# An antibody Fv against ribosomal protein eL30

The surface covered by this antibody was a loop of glycine, lysine, proline, phenylalanine and methionine, flanked by helices bearing basic and nonpolar side chains. It belonged to eL30, a large ribosomal subunit protein from Methanosphaerula palustris.

Target sequence: MDFNASLRKAIKTGDVLLGQNSTAECIKDGKAQMIVVAANCPSTYRTMLDEQNDVYVHTYEGSSMQLGKACGKPFMVSALAIVNAGESDIISLKRA

Starting Fv: VH: QVQLQESGPGLVKPSQTLSLTCSFSGFSLSSDEVAVGWIRQPSGKGLEWLAHIYWDDEKFYNPSLKSRLTISKDTSKNQVSLKITSVTAADTAVYFCARVDVFTGVYDSWGQGTLVTVSS VL: DIQMTQSTSSLSASVGDRVTITCRASQSIYSLLNWYQQKPGKAVKLLIYWANNLHSGVPSRFSGSGSGTDYTLTISSLQQEDFATYFCQQMFTEVATFGQGTKLEIK

A model of the two together, with the target as the first chain:
């Protein structure tokens, strides 16, 4: 599966929240189905995510700048939360 | 040719809601991967970013003002709107809208600006 | 949030001078730094993007440099039309921030 294509489909057809703060709030509200982090996501933030064992965390094979571009944004994205995948198959990664 | 033009009320009383509209041509938020942002400049001061709205309807706000800001788009009219609630004299500024190129993160086209004065 | 500081608010110079304007970020922004020119009554103009890339149609006397936290805009031979206010800007994060501006005035 082309991860970038699946991510863009989730953004277009579903509900995806970009950024560390939005992701943390989404986890606290219990709305996240899946989380994606960049390879260079800060270790303190990753430790906080590990304490949220209920939600699958996928590590993107790229930097926060590459993840931002994959989302169609000019800024870095260190973390994002998928609330609703829409027409995307990206949630299938939870079962692999 | 890309063009943006701001329109607003000119004068707003304290505690009211300020409504601004950006009308643009030469691009589309439905078919182009771009964003539109709002920036303001109080007289004799620097530029302050307020909000962005992206082609996919994602919205981002200045954290210090987030509770007072609402940005929206009407892609069929090529318009972006900004509302600022509970205005004070500190909201007196020239308000600009500008297009964001999502590959570079630049404001590559700006409107001329519209002055909004908050006064009793 | 990333703070952008232009330590010089006003700078006086003469036509033909070489002028430098500085901008400092509160953390590394990896050269994702843009420069704009503002004149009264006119639309803001993009000059430089990503620290050192000249925007189309901008005269070659403008150049940019820097990395990490420290960036400069240089005008190699100042022209009459270059008297304006210059702003730096970053969008390394989703929170865009601008420097306070440097006004370039005729000496």

Binder residues carry H: (heavy chain) or L: (light chain), target residues have no prefix, and numbering is sequential along each chain. Each design was made from the best so far, called the reference, and compared with it. All structures and binding effects were computed, and only experiments could confirm them.

## L to S at position L:32

Serine replaced a leucine that rested against M65. Predicted binding was stronger, and this design became the reference. L:S32 only grazed M65, but H:D32 gained contact with K12 and H:W55 with I11, so the smaller residue may have let the Fv settle differently.

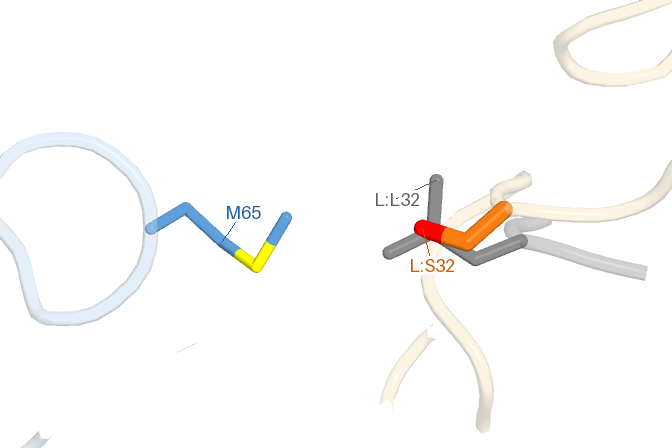
L to S at L:32 beside M65, with the old side chain gray, the new one orange and target residues blue. Throughout, dashed lines are the polar contacts of just the one model drawn; the text goes by what most predictions agree on, which may be fewer bonds.

## Y to W at H:54, G to I at H:105, F to Y at L:92

Three residues grew: H:Y54 had covered K73, P74 and F75, H:G105 had brushed P74, and L:F92 had met M65 and M76, sharing a backbone hydrogen bond with the latter. The design was predicted to bind far worse. No reliable complex emerged; crowding was plausible, but no single mutation could be blamed.

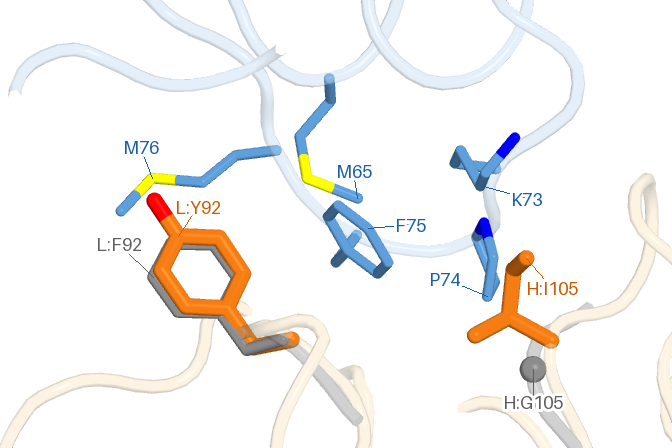
F to Y at L:92 and G to I at H:105, overlaid on the earlier pose near M65, P74 and M76.

## M to Y at position L:91

Tyrosine replaced a methionine lying against P74. Predicted binding was much weaker, with no dependable placement of the Fv. A rigid ring may not have fitted where the flexible methionine did.

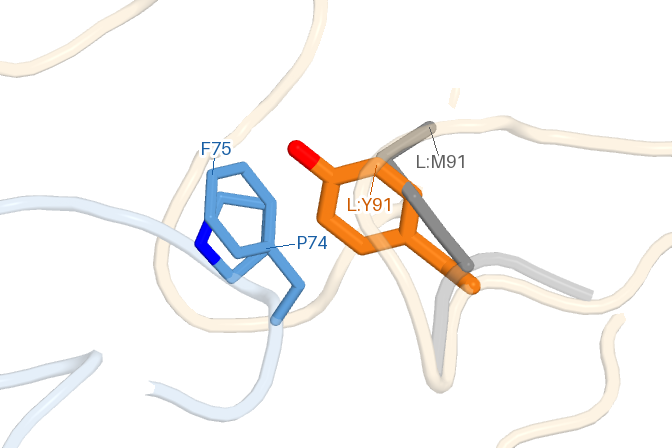
M to Y at L:91, overlaid on the earlier pose beside P74 and F75.

## Y to H at position H:54

The tyrosine spanning K73, P74 and F75 became histidine. This alone made predicted binding far weaker and left the pose uncertain. The smaller, more polar ring probably covered this largely nonpolar patch poorly.

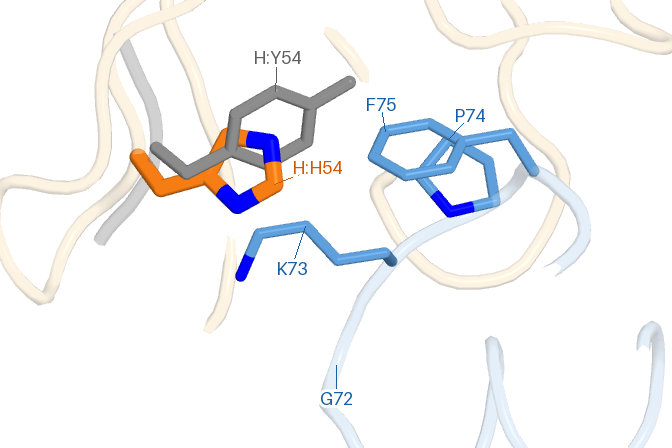
Y to H at H:54, overlaid on the earlier pose along G72 to F75.

## W to E at H:55, D to W at H:56, V to W at H:102

H:W55 had touched R8, I11, K12 and G72, hydrogen-bonding to the G72 backbone. H:D56 had met I11 and formed a salt bridge with K73, while H:V102 had touched G72 and K73. Their replacement gave far weaker predicted binding and no trustworthy pose. Lost polar bonds and misplaced bulk could both have contributed.

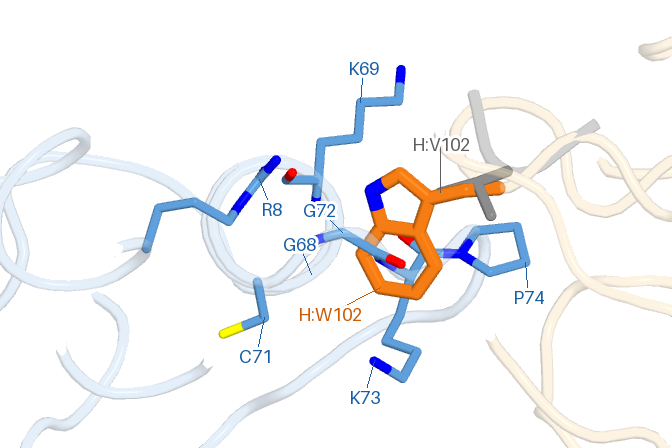
V to W at H:102, overlaid on the earlier pose near K69, G72 and K73.

## Y to M at H:54, F to I at H:60, V to I at H:102

In the reference, H:Y54 lay along K73 to F75, H:F60 against F75, and H:V102 against G72 and K73. The new design was predicted to bind much worse. Its pose was unresolved, perhaps because two rings bordering F75 had gone.

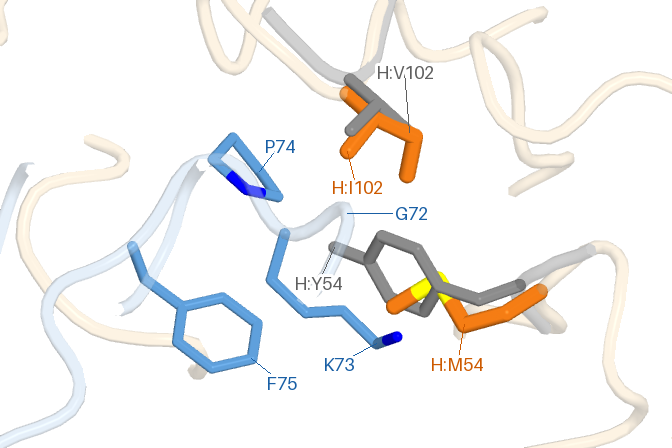
V to I at H:102 and Y to M at H:54, overlaid on the earlier pose along G72 to F75.

## E to W at position L:94

Tryptophan took the place of a glutamate touching F75. Predicted binding was far weaker, and no convincing complex formed. Although aromatic rings often pair well, there may have been too little room here.

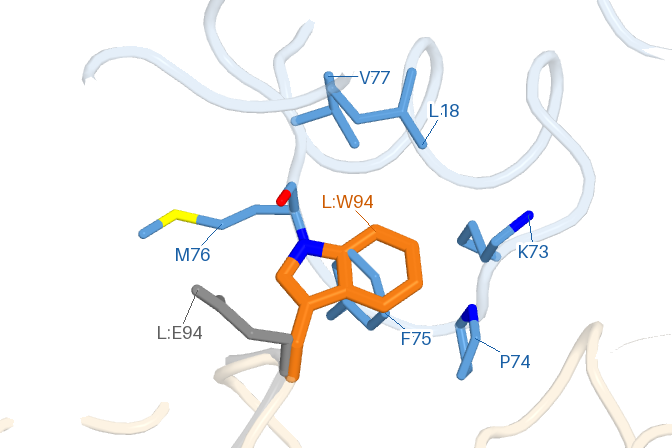
E to W at L:94, overlaid on the earlier pose near L18, F75 and M76.

## V to Y at H:102, G to W at H:105, E to Y at L:94

Aromatics replaced H:V102, which met G72 and K73, H:G105, which skimmed P74, and L:E94, which met F75. The design was predicted to bind far worse and could not be placed reliably. The rings may have overfilled the space around the target loop.

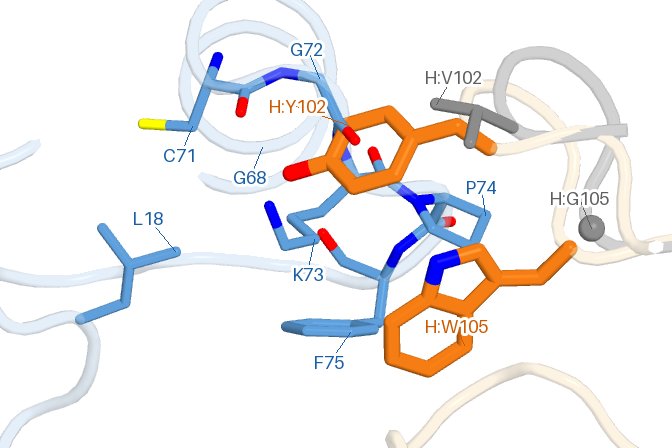
V to Y at H:102 and G to W at H:105, overlaid on the earlier pose around G72 to F75.

## F to Y at position H:60

This mutation added a hydroxyl to a ring resting on F75. The design was predicted to bind better and became the reference. H:Y60 still touched F75, so its contacts did not explain the gain.

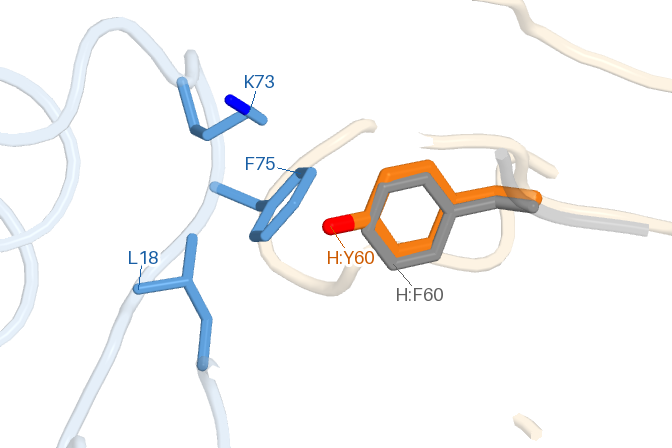
F to Y at H:60, with L18, K73 and F75.

## Y to W at position H:54

Tryptophan replaced the tyrosine over K73, P74 and F75, this time alone. Predicted binding was weaker. H:W54 kept those partners, but H:D32 lost its salt bridges to R8 and K12 and its packing against K12, while H:E33 paired with R8. The larger ring may have shifted the neighboring antibody loop.

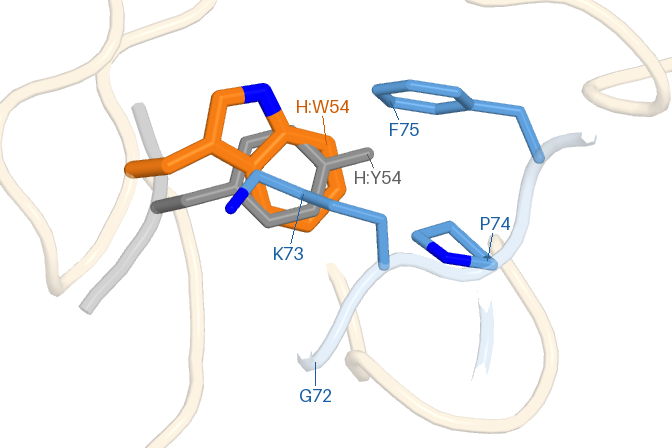
Y to W at H:54, along G72 to F75.

## E to D at H:58, V to I at H:102, F to D at H:103

In the current reference, H:E58 touched K73, H:V102 touched G72 and H:F103 touched K69. Together the mutations gave stronger predicted binding, and all were carried forward. H:D58 added a salt bridge to K73, H:I102 reached both G72 and K73, and H:D103 only grazed K69. Closer engagement of K73 was a likely benefit, though no mutation was isolated. H:D32 again lost K12 and ceded R8 to H:E33, so that exchange did not always accompany weaker predicted binding.

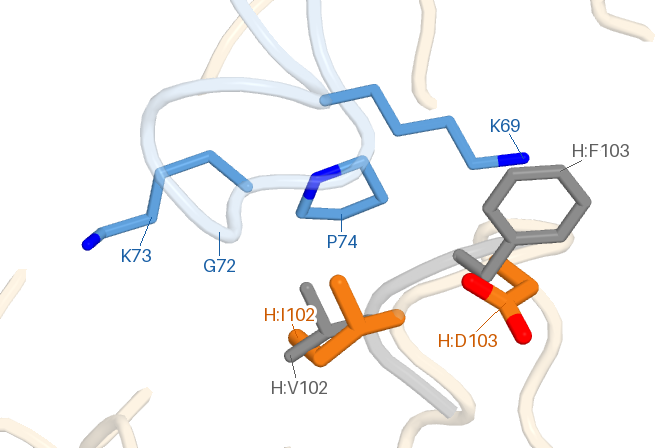
V to I at H:102 and F to D at H:103, with K69, G72 and K73.

## Y to L at H:54, I to V at H:102, D to Q at H:103

H:Y54 had spanned K73 to F75, H:I102 had met G72 and K73, and H:D103 had brushed K69. Predicted binding became much weaker, without a credible pose. Since valine had served at H:102 earlier, losing the tyrosine ring seemed a likelier cause.

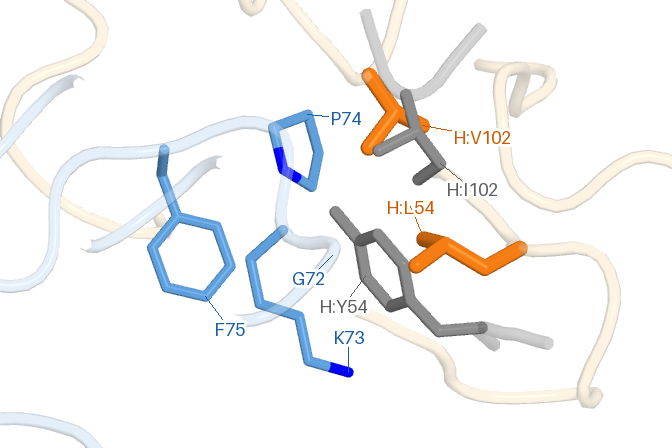
Y to L at H:54 and I to V at H:102, along G72 to F75.

## Y to F at H:54, T to S at L:93, E to M at L:94

All three original residues bordered F75: H:Y54 also covered K73 and P74, L:T93 lightly touched F75 and M76, and L:E94 rested on F75. The design was predicted to bind worse. H:F54 and L:M94 kept the same partners, while L:S93 brushed only F75. Such small contact changes left the result unexplained.

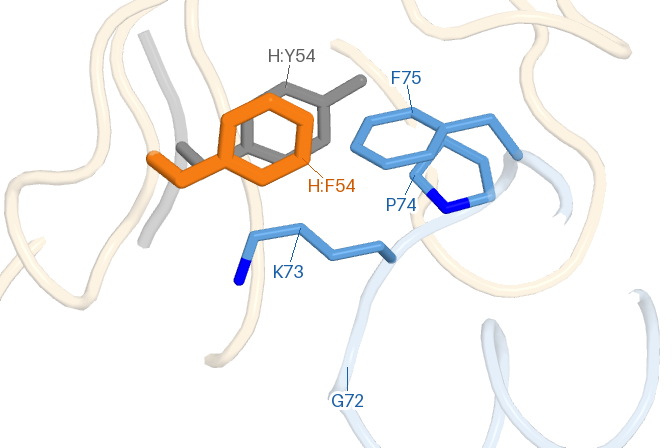
Y to F at H:54, along G72 to F75.

## Y to I at H:54, D to N at H:58, G to E at H:105

These mutations altered the ring over K73 to F75, an aspartate paired with K73, and the glycine skimming P74. Predicted binding was far weaker and the pose indeterminate. The missing ring, the neutralized aspartate or the charge beside proline could each have mattered.

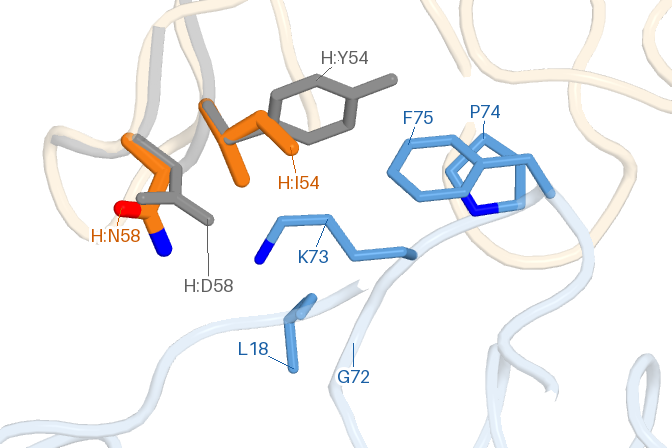
Y to I at H:54 and D to N at H:58, overlaid on the earlier pose near L18, K73 and F75.

## Y to L at H:54, I to A at H:102, D to N at H:103

Smaller residues replaced H:Y54, over K73 to F75, and H:I102, against G72 and K73, while H:D103, scarcely reaching K69, lost its charge. The design was predicted to bind much worse. No reliable arrangement was found, plausibly because too little packing remained around the target loop.

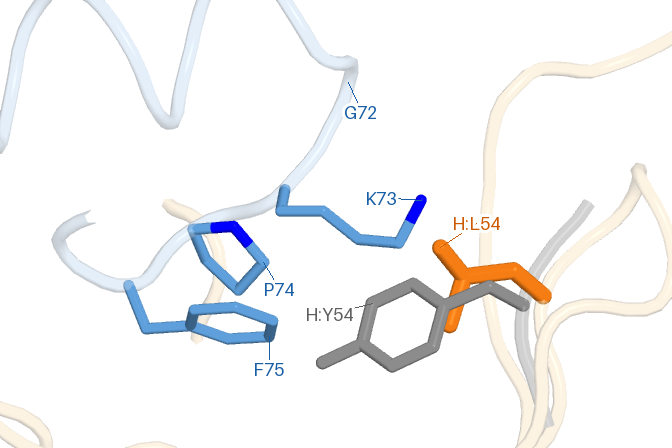
Y to L at H:54, overlaid on the earlier pose along G72 to F75.

## Y to W at position H:54, in the later reference

Tryptophan again replaced the tyrosine covering K73, P74 and F75. Predicted binding was about the same, and the reference was retained. H:W54 kept those contacts, while H:I102 lost K73. The cost of the larger ring apparently depended on the surrounding residues.

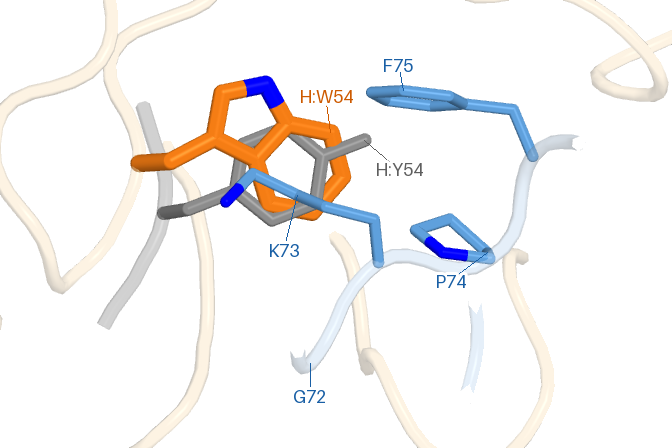
Y to W at H:54, with G72, K73, P74 and F75.

## Y to S at position L:30

Serine replaced a tyrosine that had no lasting contact with the target. Predicted binding was essentially unchanged, and the mutation was not kept. L:S30 found no regular partner either, suggesting a position outside the interface.

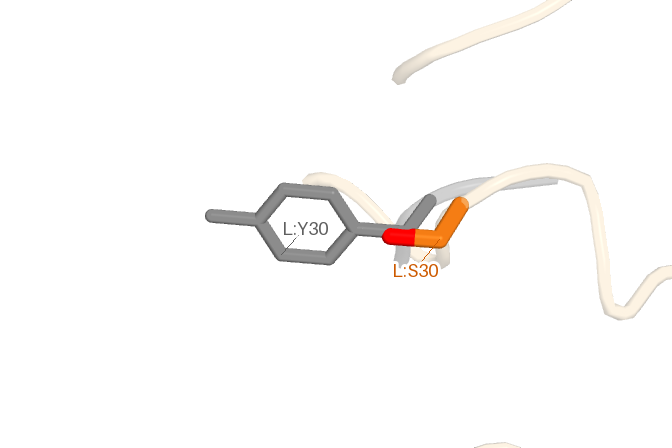
Y to S at L:30, with no target residue near enough to draw.

## W to T at H:55, Y to I at H:60, T to L at L:93

H:W55 had lain against R8, K12 and G72, hydrogen-bonding to the G72 backbone; H:Y60 had met F75, and L:T93 had grazed F75 and M76. The design was predicted to bind far worse, with no dependable pose. Removing both rings probably stripped away important packing.

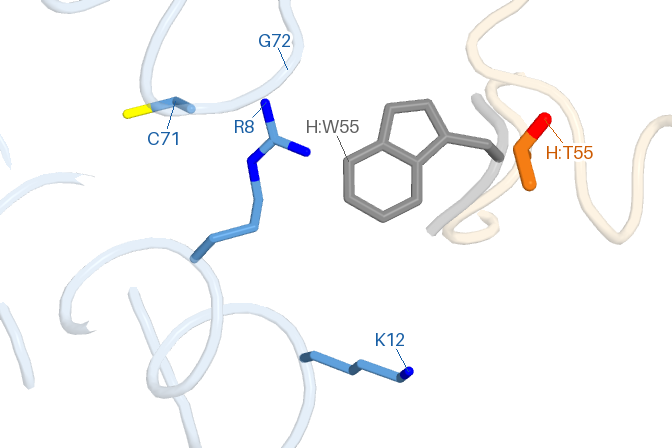
W to T at H:55, with R8, K12, C71 and G72.

## The final design

The best design carried L to S at L:32, F to Y at H:60, E to D at H:58, V to I at H:102 and F to D at H:103. It was predicted to bind far better than the start, with moderate confidence in the modelled interface.

Final Fv: VH: QVQLQESGPGLVKPSQTLSLTCSFSGFSLSSDEVAVGWIRQPSGKGLEWLAHIYWDDDKYYNPSLKSRLTISKDTSKNQVSLKITSVTAADTAVYFCARVDIDTGVYDSWGQGTLVTVSS VL: DIQMTQSTSSLSASVGDRVTITCRASQSIYSSLNWYQQKPGKAVKLLIYWANNLHSGVPSRFSGSGSGTDYTLTISSLQQEDFATYFCQQMFTEVATFGQGTKLEIK

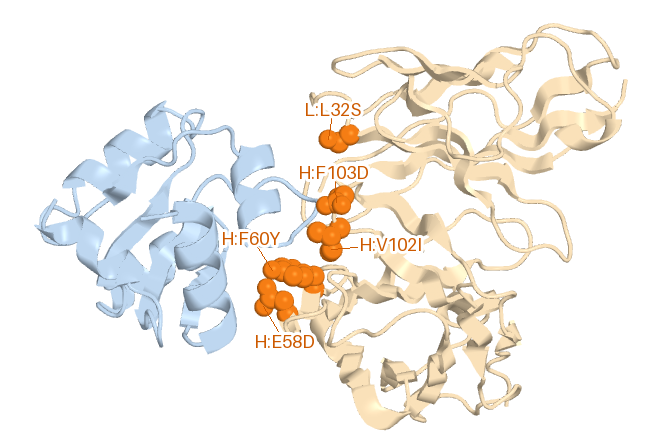
The final complex, with the target pale blue, the binder pale orange and side chains differing from the start as orange spheres.

## What the predictions favored

The predictions favored aromatic side chains around the G72 to M76 loop. H:Y54 covered K73 to F75, H:Y60 met F75, and H:W55 and L:F92 combined packing with hydrogen bonds to the target backbone. At H:54, tryptophan at best matched tyrosine, while histidine and every design with a nonaromatic residue fared far worse.

Acidic residues complemented the basic ones, with H:D56 and H:D58 pairing with K73 and H:E33 with R8. Medium-sized H:I102, L:M91 and L:E94 completed the packing, and serine was preferred to leucine at L:32.

The predictions argued against large rings at L:91 and L:94. Added aromatics at H:102, replacement of H:G105 and loss of the rings at H:55 or H:60 also looked unfavorable, although these were tested only alongside other mutations.